Student: The target is a rubrerythrin diiron-binding domain-containing protein from Bacteria, possibly one domain of a longer chain. Its sequence is: MSEEGMVALLKDALQLEIEGWLFYRDATGTLPEGAVRDVFVYLTEQEEKHRQYINKELDHVQAGSMLDITGLGALKETTHDEVLVDAVRSAKDLSQHEASAIHTGMLLERNSWEFYHTAAQKATQPDEASLYRQLEEWEKLHLHLLEKAYDLLKERIWAENRFAPF
The binder is a nanobody, numbered straight along the chain rather than by an antibody scheme. The starting design is: EVQLVESGGGLVQAGGSLRLSCAASGSISLSFRMRWYRQAPGKQRELVASIIIGVIPVYVDSVKGRFTISRDNAENTLYLQMNSLKPEDTAVYYCWDRRKEGGISTYWGQGTQVTVSS

Predicted structure:
């Protein structure tokens, strides 16, 4: 792949991350204080880190430098994910609005995951492919977090509806 | 193949309003991401607003509260309502559409000029 093709794909990635960041940040402002809002604060921060990293790589490539993937931390922060899931598990007064926000986030993360999956297959340089595979894995982790939270919300809302139908 | 045609641009005084339309030559029901971009003279093209996952609007901070993006699937049209316009909003505005039709396809419009005089 030419440098022009790599720049185009990095620009696509940057716009995707900007849109995701805007969504999570805006949703955080409309969600009630609680565990679900905390999940969205976390995802807002993660999308911002992705945006910053991609922008840095885009700047390097446009300046004539090679991609530098040495800064891609490899390990997921498992403590954050488990703490957030536990907070959702323990939360009370959860609503359909929160479930809908989580579900929307799941769709967004699946779309981002599919983009990075395809980008990794299109990449012709090893470092470029590695970049997109790492971003793909991070989006999978975000999707997994949201899926766990959604399943817990569904169980609770379903149980309440069974006992509170008129 | 889909063609996108923008309209509704023009000259307007600061504080005024314009409504941009982006008519698609085919159904936009397959569109999972639609955007408005703008490009001012001497600047890079920048995102203005998007509809993500087919239905959720997002806006950059410089236009939030003033601009509204919307789509009408029956008319195959994407809209940008621009209120409280400022001279800084002067740019060529471009429609952008990404859809899944066997594979992923991306389409650009030709652009429409918006000029906001002070």
């Amino acid at each position: 792949m030419s440098e022009e093709g790599m720049v185009a794909l990095l620009k696509d990635a940057l716009q995707l991350e900007i849109e995701g960041w805007l969504f999570y940040r805006d949703a955080t402002g409309t969600l009630p204080e609680g565990a679900v809002r905390d999940v969205f604060v976390y995802l807002t921060e993660q999308e911002e880190k992705h945006r910053q990293y991609i922008n840095k790589e885009l700047d390097h490539v446009q300046a004539g430098s090679m991609l530098d993937i040495t800064g891609l931390g490899a390990l997921k922060e498992t403590t954050h994910d488990e703490v957030l899931v536990d907070a959702v598990r323990s939360a009370k007064d959860l609503s359909q609005h929160e479930a809908s926000a989580i579900h929307t986030g799941m769709l967004l993360e699946r779309n981002s995951w599919e983009f990075y999956h395809t980008a990794a297959q299109k990449a012709t340089q090893p470092d470029e492919a590695s970049l997109y595979r790492q971003l793909e894995e991070w989006e999978k982790l975000h999707l997994h977090l949201l899926e766990k939270a959604y399943d817990l919300l569904k169980e609770r809302i379903w149980a309440e509806n069974r006992f509170a139908p008129f | 193949e889909v063609q996108l045609v923008e309209s509704g641009g023009g000259l307007v005084q600061a504080g005024g309003s314009l409504r941009l339309s982006c008519a698609a030559s085919g159904s936009i029901s397959l569109s999972f991401r639609m955007r408005w971009y703008r490009q001012a003279p001497g600047k890079q093209r920048e995102l203005v607003a998007s509809i993500i996952i087919g239905v959720i609007p997002v806006y950059v901070d410089s236009v939030k509260g003033r601009f509204t993006i919307s789509r009408d699937n029956a008319e195959n049209t994407l809209y940008l309502q621009m209120n409280s316009l400022k001279p800084e909003d002067t740019a060529v505005y471009y429609c952008w559409d990404r859809r899944k039709e066997g594979g992923i396809s991306t389409y650009w419009g030709q652009g429409t000029q918006v000029t906001v005089s002070s």
Where does it sit on the target?

Tutor: On a helical surface formed by two stretches of the target, roughly D12 to D26 and T104 to K122. The site mixes acidic residues (D12, E19, D26, E114) with greasy ones (L16, L22, F23, L107, L108, F115). In the starting model, binder R33 and R35 in CDR1 both form salt bridges with target E19, and R33 also hydrogen-bonds to N111. In CDR2, S50 hydrogen-bonds to E19, while I52, I53, I56 and V58 cover the greasy patch around F23, T104 and L107. R98 in CDR3 pairs with D12, and framework D61 and K64 pair with R25 and D26.

Student: How are the mutations judged?

Tutor: By computation alone: a structure prediction model builds each complex, and its interface scores are compared. Both poses and outcomes are predicted, not measured, so real binding remains unknown.

Student: Start with S29A in CDR1. S29 has no steady contact with the target. Which is predicted to bind more strongly, the variant or the working design?

Tutor: Neither; the predictions rate them as equivalent, so the working design stays as it is. A29 has no steady contact either, which fits a position that sits away from the interface.

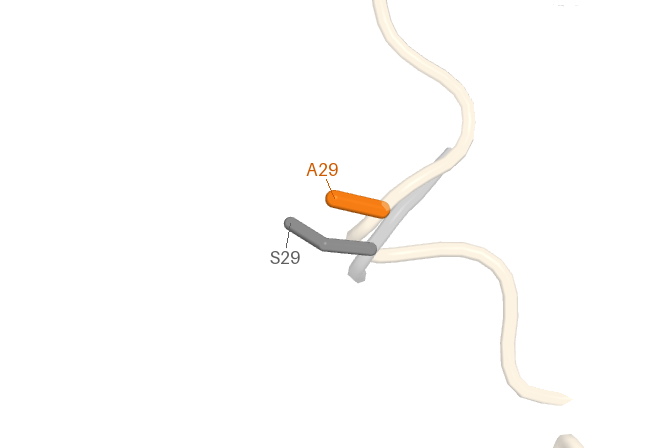
S29A in close-up, with the old side chain gray and the new one orange; target residues would be blue, but none is close enough to be drawn. Dashes in these pictures mark polar contacts in a single prediction; the text goes by what most predictions agree on, which may be fewer bonds.

Student: Next is R33Y, also in CDR1. It replaces the arginine that pairs with E19 and hydrogen-bonds to N111. Is it expected to be affinity-enhancing or affinity-reducing?

Tutor: Strongly reducing, by prediction, and the mutation is dropped. The model cannot place this variant with confidence, so there are no new contacts to read. A likely reason is that tyrosine has no positive charge to offer E19.

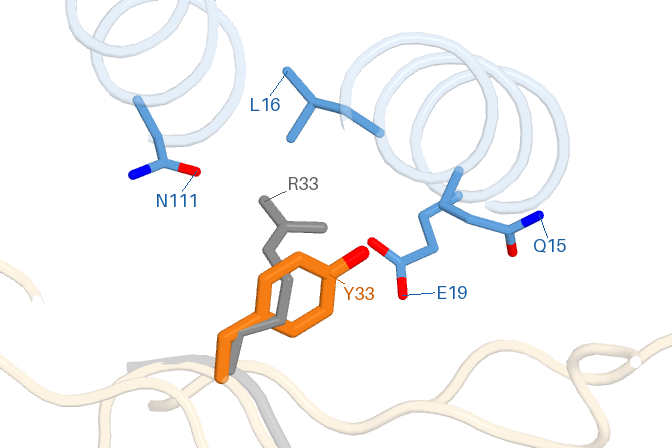
R33Y laid onto the earlier design's pose, near target residues Q15, L16, E19 and N111.

Student: I56S is in CDR2, where I56 rests against F23 and T104. How does the variant compare in predicted affinity?

Tutor: It falls far short of the working design in the predictions, so I56 stays. Again the model gives no trustworthy pose. Serine is smaller and polar, probably a poor match for a greasy neighbour like F23.

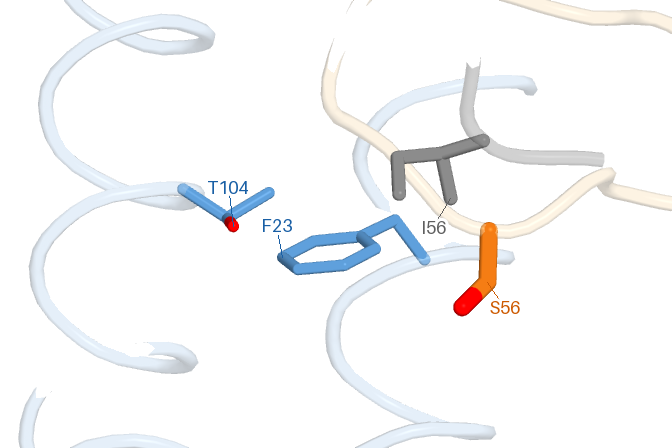
I56S laid onto the earlier design's pose, near target residues F23 and T104.

Student: I104L is in CDR3. I104 makes no steady contact, and the two side chains are nearly the same size. Which is predicted to bind better?

Tutor: The variant is predicted to be the stronger binder, and I104L joins the working design. L104 now lies against L9, F115, T118 and K122. Elsewhere, R35 gains a salt bridge with D12, and Y37 touches Q15. Leucine's different branching perhaps lets it use this patch where isoleucine did not.

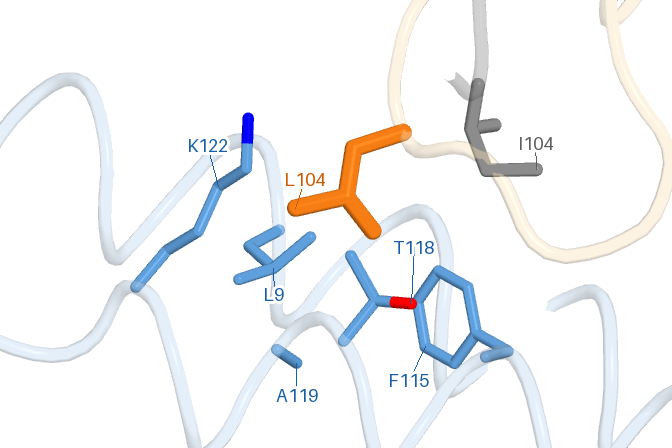
I104L, with the old binder laid onto the new pose, beside target residues L9, F115, T118, A119 and K122.

Student: Now I53A in CDR2. In the working design, I53 covers T104, L107 and L108. Is trimming it expected to enhance or reduce affinity?

Tutor: Enhancing, according to the predictions, so I53A is carried forward. The contacts don't plainly explain it. A53 keeps only a slight touch on L107, and R35 loses its salt bridge with D12. In return, I52 reaches L108 and R98 reaches F115. Perhaps the smaller side chain relieves crowding, but that is a guess.

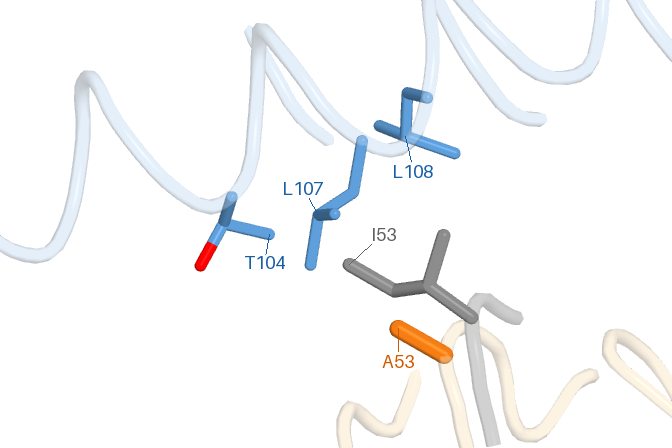
I53A in close-up, with target residues T104, L107 and L108.

Student: Beside it, I52L changes the residue that now meets L108. How does this variant compare with the working design in predicted affinity?

Tutor: It is predicted to outperform it, and I52L is kept. L52 touches both E19 and L108. F32 in CDR1 also becomes busier, meeting E114 and F115 while its backbone hydrogen-bonds to N111. There are small losses, such as L104's contact with L9. Leucine's shape may simply suit this spot better than isoleucine's.

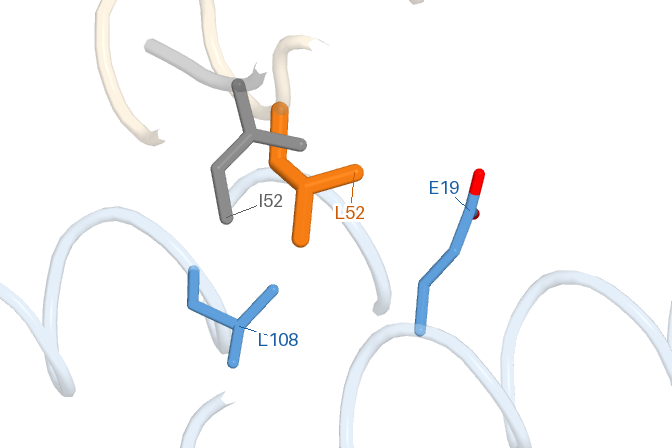
I52L in close-up, with target residues E19 and L108.

Student: Back to position 56, this time with I56A. I56 now touches F23, T104 and L108. Which version is predicted to bind more strongly?

Tutor: The working design is, so I56 stays. A56 only grazes T104. L52 picks up L107 and N111, but F32 loses its backbone hydrogen bond to N111 and its contact with E114. Alanine is greasy but small, so it probably leaves the space near F23 underfilled.

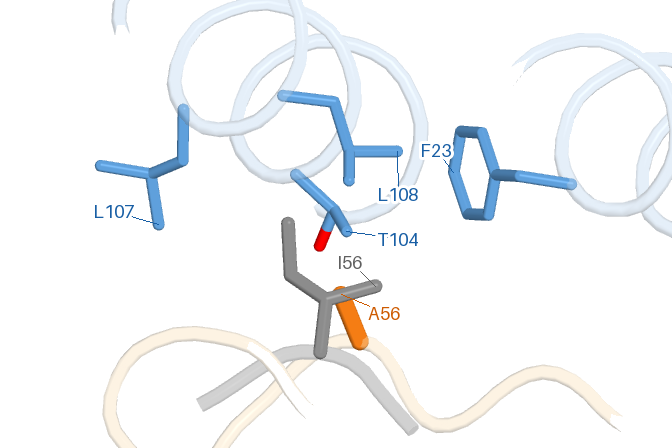
I56A in close-up, with target residues F23, T104, L107 and L108.

Student: R35I swaps the other CDR1 arginine, which lies along Q15 and E19 and forms a salt bridge with E19. Enhancing or reducing?

Tutor: Strongly reducing, the model predicts, and R35 is retained. The variant has no reliable pose. Isoleucine cannot pair with E19's negative charge, which is the likeliest cost.

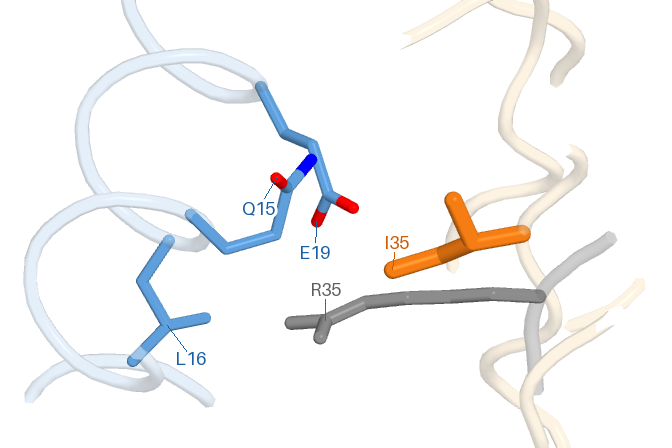
R35I in close-up, with target residues Q15, L16 and E19.

Student: The next variant carries two CDR3 mutations, R98K and K100R. R98 pairs with D12 and touches F115, while K100 has no steady contact. How does the pair compare in predicted affinity?

Tutor: The double variant is predicted to be better than the working design, and both mutations are carried forward. K98 keeps the salt bridge with D12 but gives up F115. R100 forms a new one with E114, and G103's backbone now hydrogen-bonds to K122. The extra charge pairing at E114 is a plausible reason, though the two mutations are never tested apart.

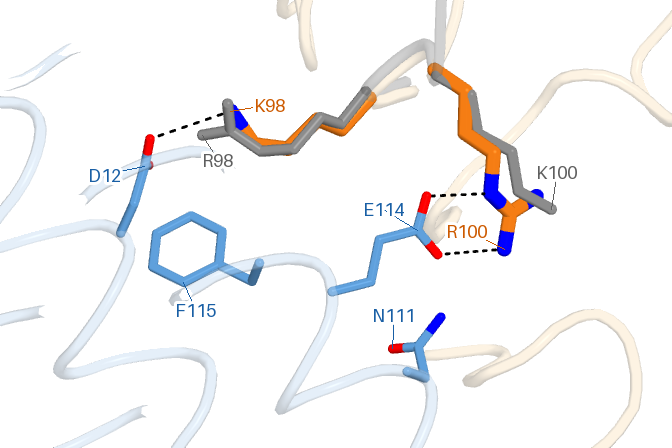
R98K and K100R in close-up, with target residues D12, N111, E114 and F115.

Student: F32I and R100G come together. F32 touches L16, N111, E114 and F115, with a backbone hydrogen bond to N111, and R100 holds E114. Which is predicted to bind more strongly?

Tutor: The working design, by a wide margin in the predictions, so neither mutation is kept. I32 only brushes N111, and G100 has no steady contact. The variant loses both an aromatic ring and a charge, and nothing here says which matters more.

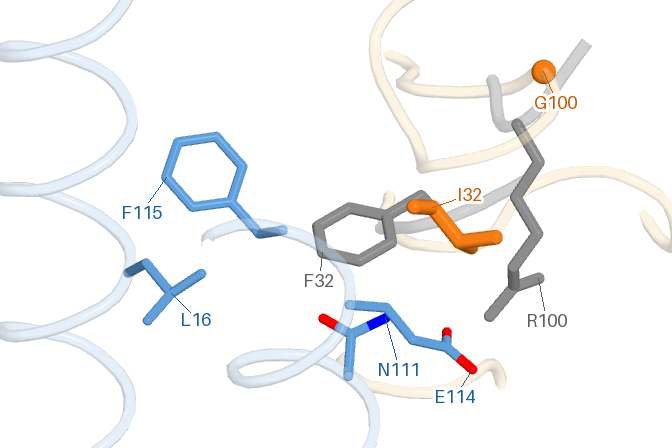
F32I and R100G in close-up, with target residues L16, N111, E114 and F115.

Student: G103S adds a small side chain in CDR3, where G103's backbone hydrogen-bonds to K122. What is the expected effect?

Tutor: A large predicted reduction, so G103 stays. S103 has no steady contact, and F32 loses L16, E114 and its backbone hydrogen bond to N111. Even a small side chain may disturb the backbone here.

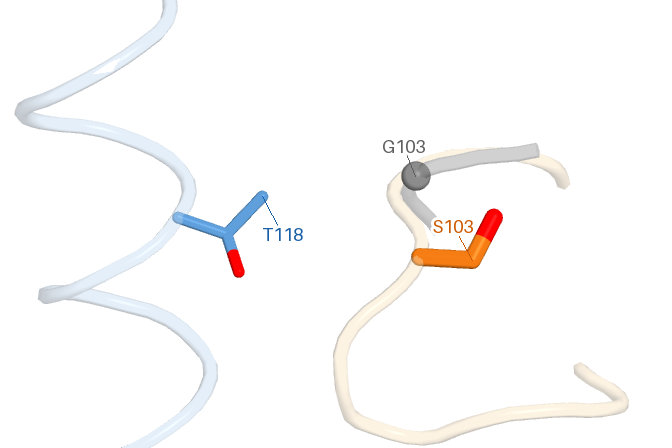
G103S in close-up, with target residue T118.

Student: R33Q and L52A also come as a pair. R33 forms a salt bridge with E19, hydrogen-bonds to N111 and S112, and touches L16. L52 meets E19 and L108. How does the variant compare?

Tutor: It is predicted to fall short of the working design, and both mutations are dropped. Q33 still hydrogen-bonds to E19 but has no charge to pair with it, and A52 makes only light contact with E19 and L108. Lost charge and lost bulk could both contribute; the pair doesn't separate them.

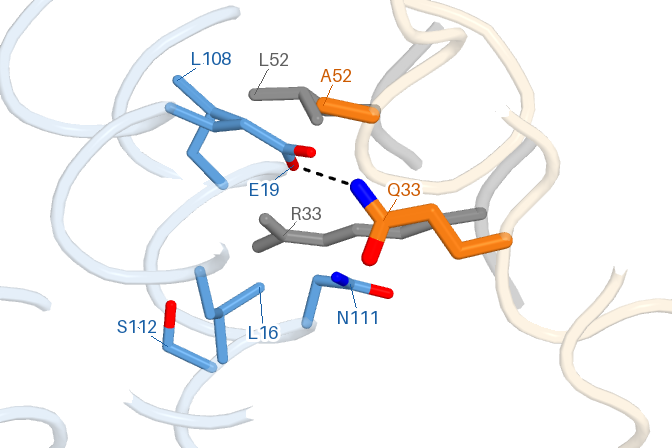
R33Q and L52A in close-up, with target residues L16, E19, L108, N111 and S112.

Student: Then F32L with Y59N. F32 has the contacts we listed, and Y59, in CDR2, only lightly meets L22. Which is predicted to be stronger?

Tutor: The working design, again by a large predicted margin, so F32 and Y59 remain. L32 keeps the backbone hydrogen bond to N111 and still meets E114 and F115, but loses L16. N59 touches L22 as lightly as Y59 did. Losing the aromatic ring may matter, but the pairing leaves that unproven.

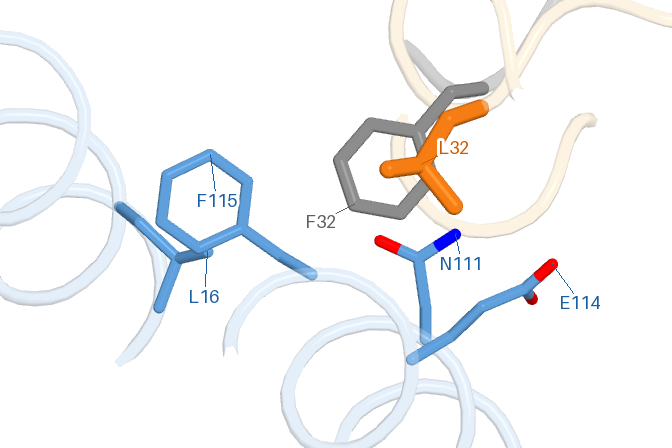
F32L in close-up, with target residues L16, N111, E114 and F115.

Student: L52I puts isoleucine back at 52, in the present background, where L52 meets E19 and L108. Enhancing or reducing?

Tutor: Strongly reducing, by prediction, so L52 stays. I52 keeps L108 but loses E19, and F32 gives up L16, E114 and its backbone hydrogen bond. This agrees with the earlier swap: side-chain shape seems to matter here, not just greasiness.

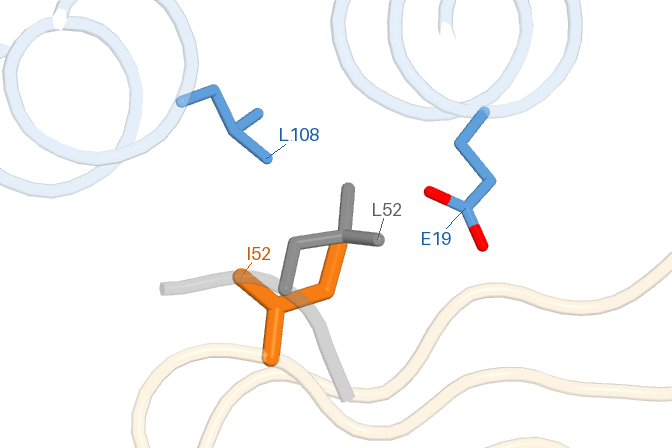
L52I in close-up, with target residues E19 and L108.

Student: K98F and G103W arrive together. K98 pairs with D12, and G103's backbone hydrogen-bonds to K122. How does this variant compare in predicted affinity?

Tutor: It is predicted to be weaker than the working design, and neither mutation is kept. F98 lies against F115 and W103 against K122, but the D12 salt bridge and the backbone hydrogen bond are gone. The new aromatic contacts probably don't repay those losses, whichever weighs more.

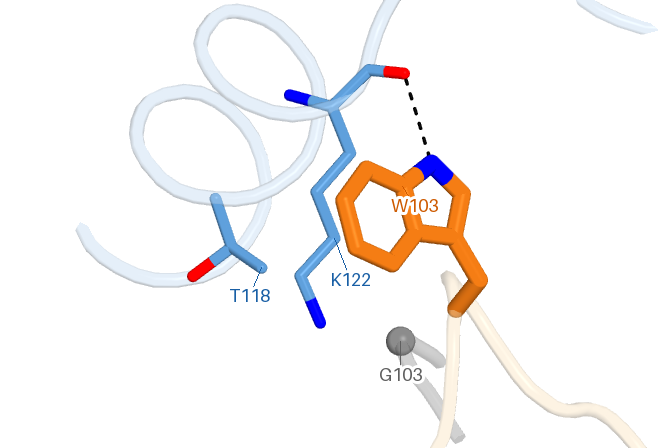
G103W in close-up, with target residues T118 and K122.

Student: So which design ends up best?

Tutor: The one carrying I52L, I53A, R98K, K100R and I104L, predicted to be far better than the start, with a confidently modelled interface. Its sequence is: EVQLVESGGGLVQAGGSLRLSCAASGSISLSFRMRWYRQAPGKQRELVASILAGVIPVYVDSVKGRFTISRDNAENTLYLQMNSLKPEDTAVYYCWDKRREGGLSTYWGQGTQVTVSS

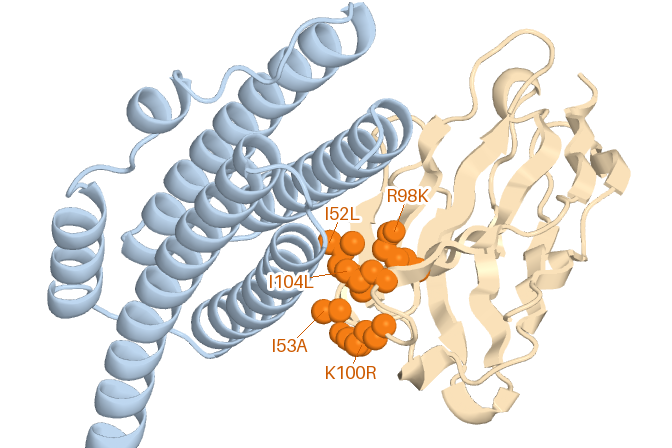
The whole final complex, with the target pale blue, the binder pale orange, and the side chains that differ from the start shown as orange spheres.

Student: What does this target want from a binder?

Tutor: The predictions favor positive charge facing its acidic residues. Arginine at 33 and 35 serves E19; R35I is heavily penalized, as is R33Y, and R33Q does worse alongside L52A. Lysine at 98 and arginine at 100 suit D12 and E114, though those positions are only tested in combinations.

The greasy patch wants side chains of the right size and shape. Position 56 favors isoleucine over serine or alanine, near F23 and T104. Position 52 favors leucine over isoleucine, against E19 and L108, and 104 favors leucine near F115 and T118. Bulk isn't always welcome, since alanine is preferred to isoleucine at 53.

Phenylalanine at 32 looks valuable beside L16, N111, E114 and F115, but both replacements came with a second mutation. Glycine is favored at 103: serine alone is predicted to hurt badly, and tryptophan does worse alongside K98F. So the things to avoid are removing charge opposite E19, putting a polar or undersized residue at 56, and adding a side chain at 103. Position 29 appears free to vary, at least to alanine.